# Binder design against an S-layer homology domain

How can a small, soluble protein cover a greasy surface bordered by charges? Hydrophobic side chains favor burial, while charged ones need water or an opposite charge nearby. A largely helical site on an S-layer homology domain-containing protein from Bacillales poses this problem to a 94-residue minibinder.

Target sequence: MQLIKGYDDGTFKSDQTITREEMVVILSRIVNLNDLAKDTTRGNFNDLNGSYAASKIKAEAQAGIVSGKGDGKFEPKSNATRAEALQIILNVLELNPQLKKLLDSLS

Starting binder: SEEELEKLEEELKEEGKPSKEEIEKAEREAEEDAKDPEFKKILKKSKKSKIIILKAALALYKEAKKKFKKNKKFLSFIKNFALDLIAFIKKKNQ

Predicted complex (target, then binder):
């Protein structure tokens, strides 16, 4: 079944953006967090009420994949920037060898 | 290397040929990123080559296509990021 065959016309998505919490959810399904070291001093953001991804945000911050915006904020509803995407990809590359093996297997 | 970049660009095209609009957007954004202090700072502190970063972006795109066919936002975002990085690398090589 073609899930997007014409309902949104495909032509109206001109400047699609992704939120920071949406990116976290997708990363949680791609990256295996069980093999990563955890820094429990991270991930204690004060603005996660209303985020469906709060636990994943905490886990990925503790693993060093994502970072907050300062002052205890994560800003889960804000759009992810290209600089943030770059940093996330670099964080994934800098993490342990098991994560590197995952990236190599996806190529 | 130019050969490795060309190979990675072909891999991206095999996953979904970019439209002219997508390419033009990526080229504009690459120019913005070349002037963005935060983007430059992250690259300067990085120990990874731009080619390796592009490989990682393409790997994420391929995996996302398998697992998130319905998530057009992420697919568009990561595809555009890969196109952006290709444009960025080509501009530096000129």
């Amino acid at each position: 079944m073609q899930l997007i065959k014409g309902y949104d016309d495909g032509t109206f998505k001109s400047d699609q953006t992704i939120t920071r919490e949406e990116m976290v959810v997708i990363l949680s399904r791609i990256v295996n967090l069980n093999d990563l070291a955890k820094d429990t001093t991270r991930g204690n953001f004060n603005d996660l009420n209303g985020s469906y991804a709060a636990s994943k945000i905490k886990a990925e911050a503790q693993a060093g994949i994502v970072s907050g915006k300062g002052d205890g904020k994560f800003e889960p509803k804000s759009n992810a920037t290209r600089a943030e995407a770059l940093q996330i990809i670099l964080n994934v590359l800098e993490l342990n060898p098991q994560l590197k093996k995952l990236l190599d297997s996806l190529s | 290397s130019e050969e490795e970049l060309e190979k990675l660009e072909e891999e991206l095209k095999e996953e979904g040929k970019p439209s002219k609009e997508e390419i033009e957007k990526a080229e504009r954004e690459a120019e913005e990123d070349a002037k963005d202090p935060e983007f430059k700072k992250i690259l300067k502190k990085s120990k990874k080559s731009k080619i390796i970063i592009l490989k990682a972006a393409l790997a994420l795109y391929k995996e996302a296509k398998k697992k998130f066919k319905k998530n057009k936002k992420f697919l568009s975002f990561i595809k555009n990021f890969a196109l952006d990085l290709i444009a960025f690398i080509k501009k530096k090589n000129q």

Nothing here is measured; every structure and outcome is a model's prediction. Each step applies changes to the binder, starting from the best design so far.

## Step 1

Problem: Does Lys25→Tyr/Glu32→Gln/Leu60→Tyr undermine the starting design? Lys25 grazes target Ser14 and Asp15, Glu32 pairs with target Arg82, and Leu60 touches target Ile89.

Solution: Yes, predicted binding weakens. Tyr25 hydrogen-bonds to the target backbone, Gln32 loses the salt bridge, and Tyr60 enters a hydrophobic cluster. Burying its hydroxyl may be costly, though no change is tested alone.

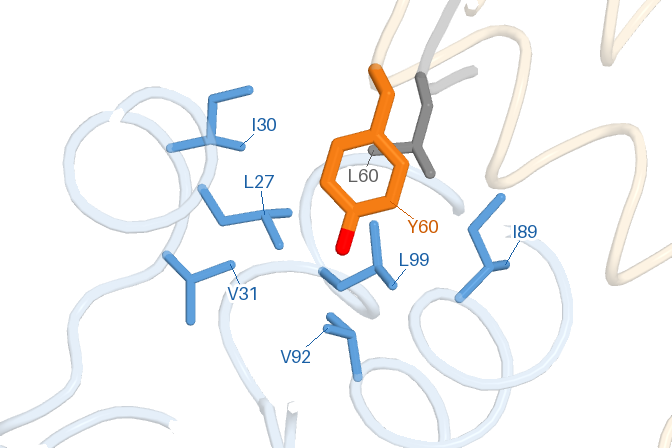
Leu60→Tyr (old side chain gray, new orange) with target residues in blue, including Leu27, Ile30 and Ile89. Here and below, any dashes link polar atoms that lie close in one sampled model; the text counts only contacts that most of the models share.

## Step 2

Problem: Would Asp33→Glu/Glu63→Asp be an improvement? Asp33 forms a salt bridge with target Arg82, and Glu63 rests against target Ile30.

Solution: No, the model predicts a setback. Glu33 touches Arg82 without the bridge, Asp63 shifts to target Leu102, and binder Leu60 leaves target Ile89. Both charges are preserved, so side-chain length probably matters.

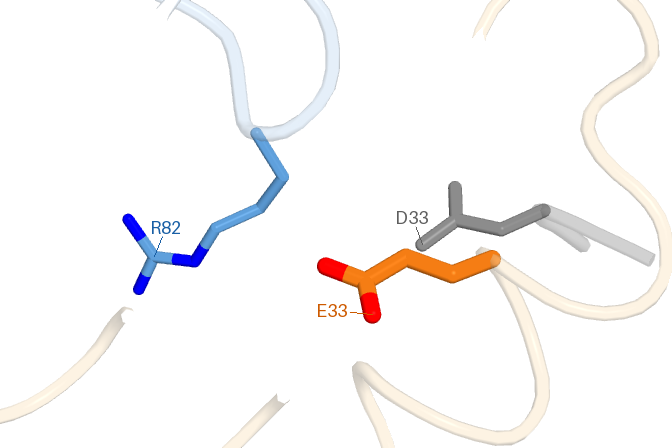
Asp33→Glu beside target Arg82.

## Step 3

Problem: Keep, cut or indifferent: Glu21→Arg/Glu22→Ala? Neither of these helix 2 glutamates contacts the target steadily.

Solution: Indifferent; computed binding is flat. Arg21 finds no steady partner, Ala22 only brushes target Ser14, and binder Leu60 loses target Ile89. Both changed positions seem peripheral.

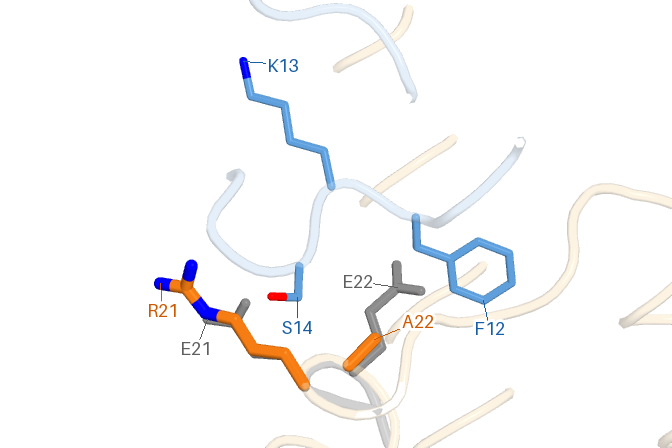
Glu21→Arg/Glu22→Ala with target Phe12, Lys13 and Ser14.

## Step 4

Problem: Does Leu60→Ile/Lys67→Arg reduce affinity? In helix 4, Leu60 meets target Ile89, while Lys67 skims target Arg29 and Ile30.

Solution: No, predicted affinity holds. Ile60 retains the contact, and Arg67 hydrogen-bonds to the Arg29 backbone. Both changes conserve side-chain character, which may explain the tie.

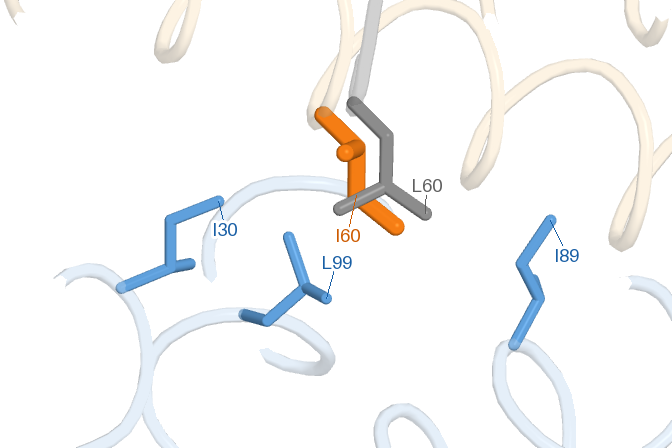
Leu60→Ile with target Ile30, Ile89 and Leu99.

## Step 5

Problem: Does Ile52→Ala/Lys70→Tyr/Phe74→Arg undermine the interface? Ile52 grazes target Leu93, Lys70 has no steady partner, and Phe74 covers target Ile18 and Ile26.

Solution: No, it keeps pace in the model. Ala52 and Tyr70 remain marginal, while Arg74 keeps Ile26. Binder Lys73 picks up target Ile18, perhaps compensating for the missing ring.

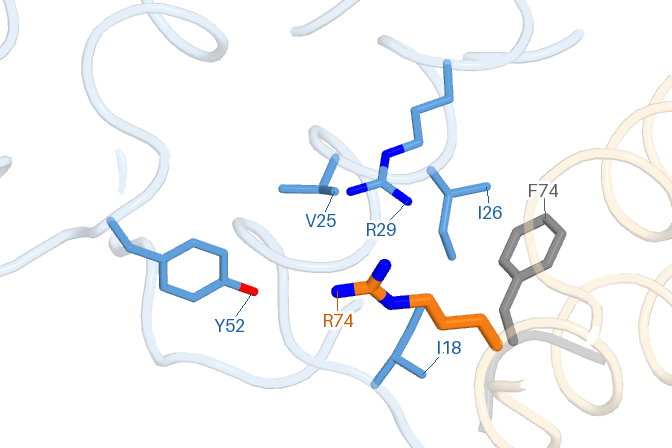
Phe74→Arg with target Ile18, Ile26 and Arg29.

## Step 6

Problem: Would switching to Lys48→Met/Ile53→Arg help? Loop residue Lys48 lies against target Leu90 and Leu93, and Ile53 against target Leu86 and Leu90.

Solution: No, it is a large predicted setback. The model cannot place the binder reliably, so the new contacts are unknown. Forcing arginine's charge among leucines is a plausible cause.

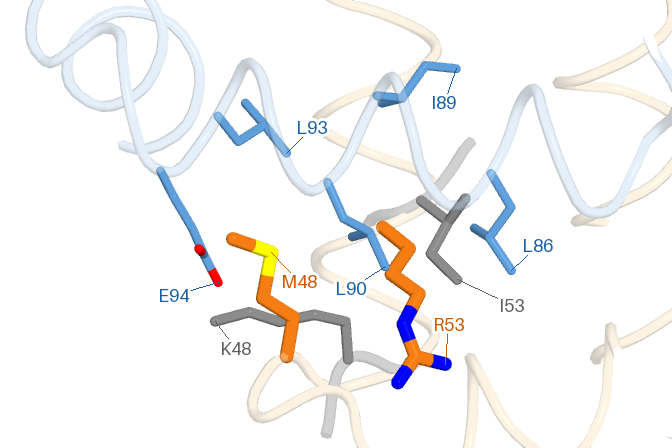
Lys48→Met/Ile53→Arg with target Leu86, Leu90 and Leu93.

## Step 7

Problem: What is the call on Lys25→Glu/Phe39→Leu/Lys72→Leu? Lys25 brushes target Ser14 and Asp15; Phe39 covers target Arg82, Ala83 and Leu86; Lys72 lacks a steady contact.

Solution: Cut; predicted binding is far worse. Glu25 meets target Phe12, Leu39 loses Arg82, and Leu72 stays unengaged. These contacts do not explain so large a drop.

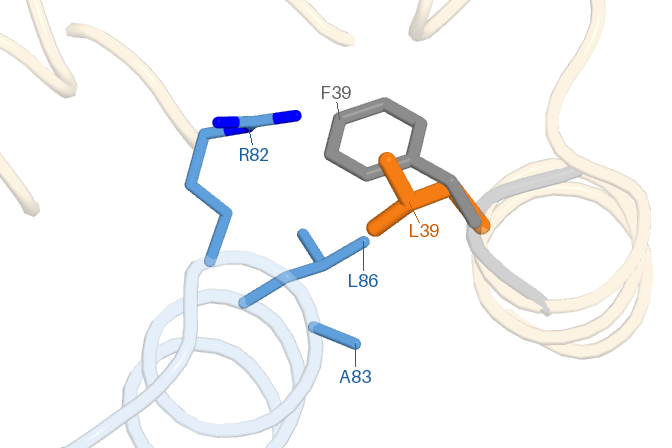
Phe39→Leu with target Arg82, Ala83 and Leu86, the old binder overlaid on the new pose.

## Step 8

Problem: Does Phe39→Leu/Phe68→Asp lower affinity? Phe39 covers target Arg82, Ala83 and Leu86; loop residue Phe68 covers target Ile26, Arg29 and Ile30.

Solution: No, modelled affinity is about the same. Leu39 again loses Arg82, while Asp68 trades hydrophobic contacts for a possibly compensating salt bridge with Arg29. Leu39 alone is therefore unlikely to explain step 7.

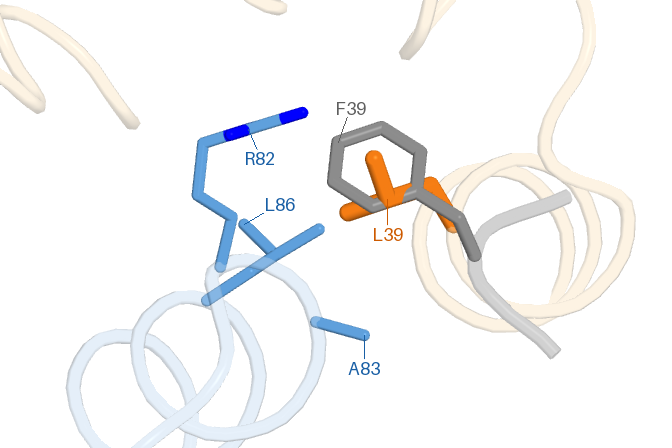
Phe39→Leu with target Arg82, Ala83 and Leu86.

## Step 9

Problem: Does Glu29→Asp/Glu32→Lys undermine the design? Both glutamates form salt bridges with target Arg82.

Solution: No, it is predicted to keep pace. Asp29 preserves its bridge, while Lys32 hardly reaches Arg82. With other binder acids around that arginine, the bridge from Glu32 appears dispensable.

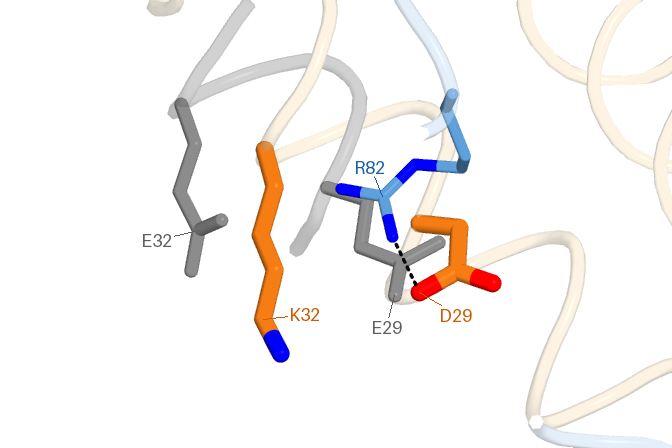
Glu29→Asp/Glu32→Lys beside target Arg82.

## Step 10

Problem: Would Glu29→Asp/Phe39→Val/Phe68→Asp improve matters? Glu29 and Phe39 both contact target Arg82, and Phe68 spans target Ile26, Arg29 and Ile30.

Solution: No, the prediction is a lateral move. Asp29 holds Arg82, Val39 reaches only target Ala83, and Asp68 pairs with target Arg29. The added bridge may offset lost packing.

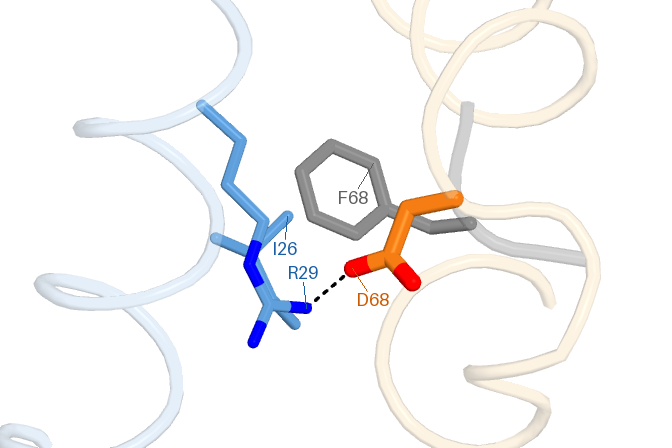
Phe68→Asp with target Ile26 and Arg29, the old binder overlaid on the new pose.

## Step 11

Problem: Keep, cut or indifferent: Lys25→Arg/Glu32→Trp? Lys25 skims target Ser14 and Asp15, and Glu32 pairs with target Arg82.

Solution: Indifferent; expected binding is level. Arg25 hydrogen-bonds to the backbone of target Lys13, and Trp32 meets target Asp8. Binder positions 32 and 84 lose their Arg82 bridges, so gains and losses may cancel.

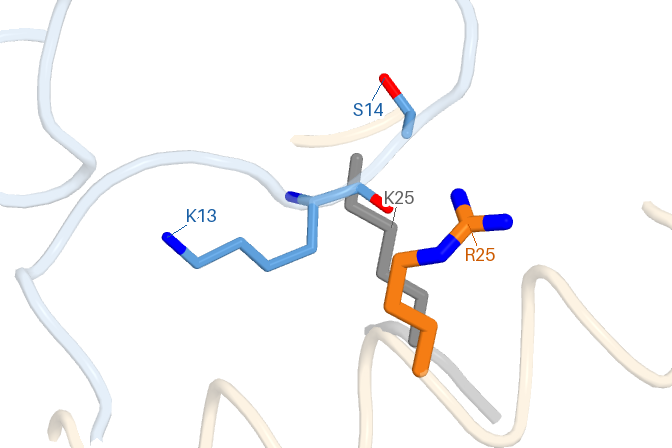
Lys25→Arg with target Lys13 and Ser14, the old binder overlaid on the new pose.

## Step 12

Problem: Does Glu38→Arg/Ser46→Thr reduce affinity? These helix 3 residues touch target Ala83 and Leu90, respectively.

Solution: No, computed affinity hardly moves. Both contacts persist. Position 38 has no charged target partner, which probably makes the reversal tolerable.

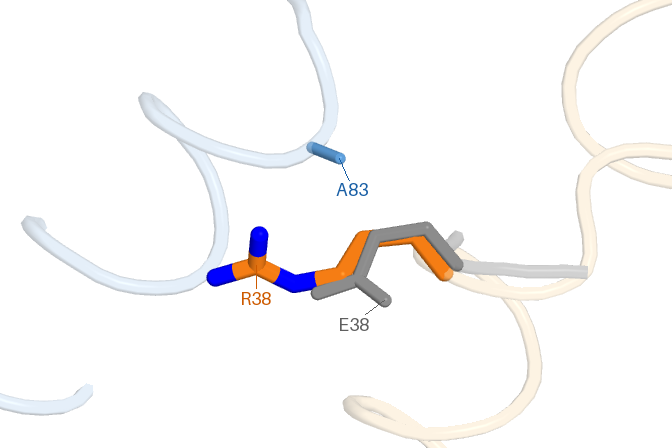
Glu38→Arg beside target Ala83.

## Step 13

Problem: Does Lys48→Ser/Phe68→Tyr undermine binding? Lys48 lies along target Leu90 and Leu93, and Phe68 along target Ile26, Arg29 and Ile30.

Solution: No, predicted binding keeps pace. Ser48 makes only glancing contacts, and Tyr68 exchanges Ile26 for a hydrogen bond to the Arg29 backbone. Both loop positions seem adaptable.

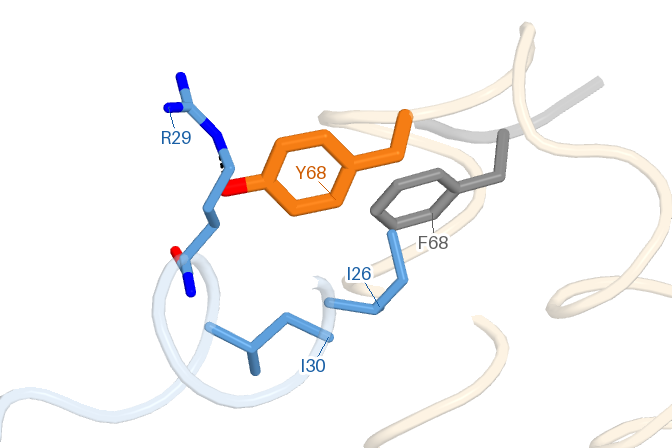
Phe68→Tyr with target Ile26, Arg29 and Ile30.

## Step 14

Problem: Would Phe68→Val/Asn71→Glu improve on the starting binder, still the best design so far? Phe68 covers target Ile26, Arg29 and Ile30, while Asn71 just grazes Ile26.

Solution: Yes, the model predicts an improvement, and both changes carry forward. Val68 keeps the ring's partners, while Glu71 settles against Ile26 and forms a salt bridge with Arg29. Unlike Asp68 earlier, this pair engages the charge while retaining target Ile30, which may explain the gain.

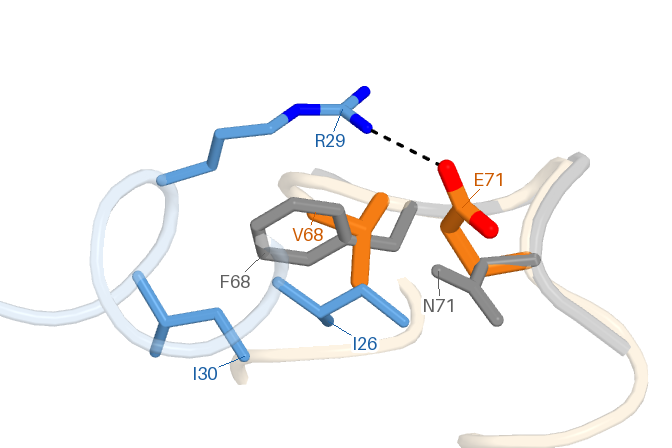
Phe68→Val/Asn71→Glu with target Ile26, Arg29 and Ile30, the old binder overlaid on the new pose.

## Step 15

Problem: What is the call on Glu29→Asn/Lys47→Gly? Glu29 forms a salt bridge with target Arg82; loop residue Lys47 has no steady partner.

Solution: Keep; predicted binding improves, and both changes carry forward. Asn29 hydrogen-bonds to Arg82, Gly47 stays unengaged, and binder Phe74 gains target Met23. Asparagine may ease crowding among acids, or glycine may relax the loop; their effects cannot be separated.

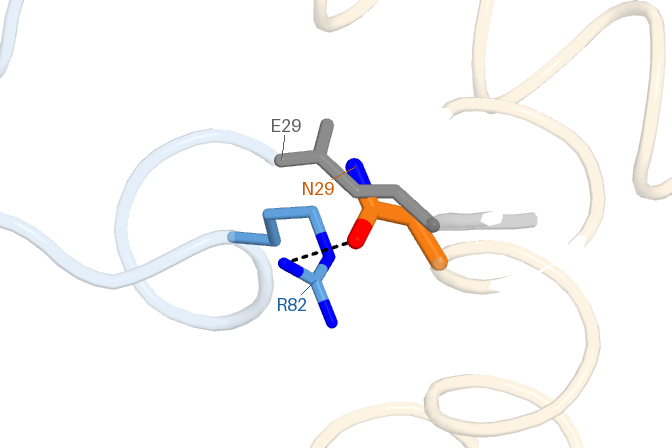
Glu29→Asn beside target Arg82.

## Step 16

Problem: Does Ser46→Leu/Ala59→Met/Val68→Trp reduce affinity? Ser46 touches target Leu90; Ala59, target Leu99 and Leu102; and Val68, target Ile26, Arg29 and Ile30.

Solution: Yes, predicted affinity falls sharply. Leu46 retains Leu90, but Met59 keeps only Leu102 and Trp68 only Ile30. Binder Lys48 also loses a salt bridge with target Glu94. All three replacements are bulkier and may prop the surfaces apart.

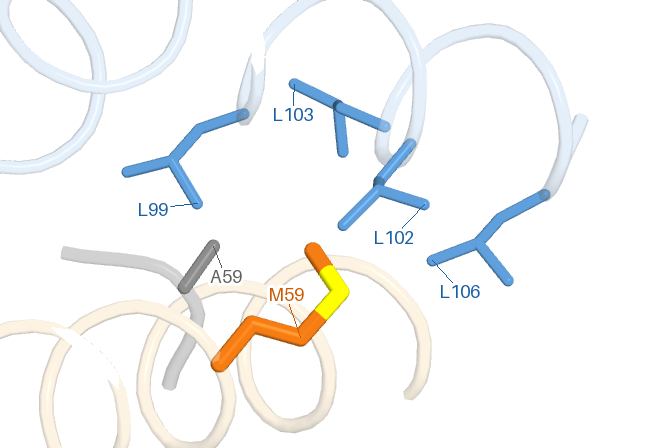
Ala59→Met with target Leu99, Leu102, Leu103 and Leu106.

## Step 17

Problem: Does Leu43→Ile/Leu60→Phe/Lys73→Arg undermine the best design so far? Leu43 touches target Leu86, Leu60 now meets target Ile30, and Lys73 pairs with target Glu22.

Solution: No, predicted binding improves, and all three changes stay. Ile43 keeps Leu86, and Arg73 keeps its bridge while adding a hydrogen bond to the backbone of target Thr17. Phe60 reaches target Leu27, Ile30, Ile89, Val92 and Leu99, as Tyr60 does in step 1. Filling this cluster without a hydroxyl plausibly helps, though any of the three changes may contribute.

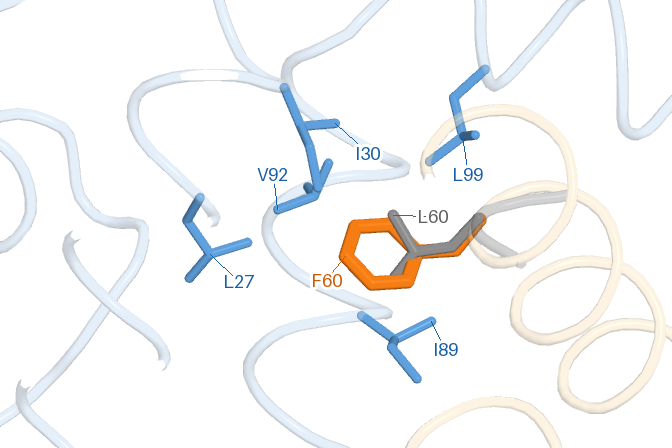
Leu60→Phe with target Leu27, Ile30, Ile89, Val92 and Leu99.

## What this target wants

The best design overall comes from step 17 and is predicted to bind far better than the start. It carries Glu29→Asn/Leu43→Ile/Lys47→Gly/Leu60→Phe/Phe68→Val/Asn71→Glu/Lys73→Arg.

Final binder: SEEELEKLEEELKEEGKPSKEEIEKAERNAEEDAKDPEFKKIIKKSGKSKIIILKAALAFYKEAKKKVKKEKRFLSFIKNFALDLIAFIKKKNQ

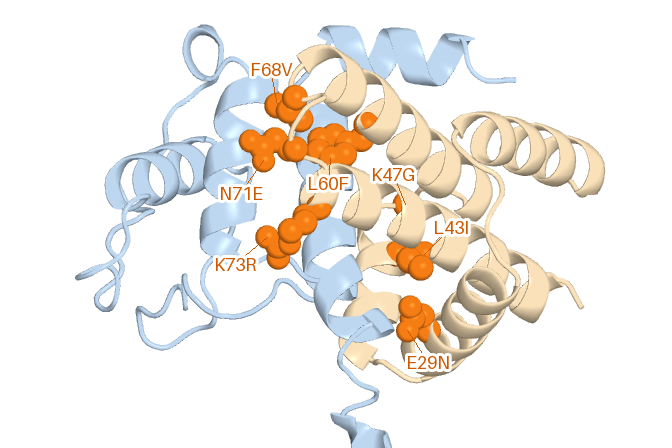
The final complex, with the target pale blue, the binder pale orange and changed side chains as orange spheres.

The predictions favor a hydrophobic center. Binder Phe39, Ile42, Ile43 and Phe81 surround target Leu86, while binder Phe74 and Phe77 cover target Ile18 and Met23. A nonpolar ring at binder position 60 fills the cluster around target Leu27, with compact side chains at 59 and 68.

Around that center, they favor matched polar partners: binder Asn29 and Asp33 for target Arg82, Glu71 for target Arg29, and Arg73 for target Glu22.

Because changes always come in groups, the cautions are tentative. The predictions favor binders that avoid a charge at 53, a buried hydroxyl at 60, altered acid lengths at 33 and 63, Glu25 combined with Leu39 and Leu72, and added bulk at 46, 59 and 68 together.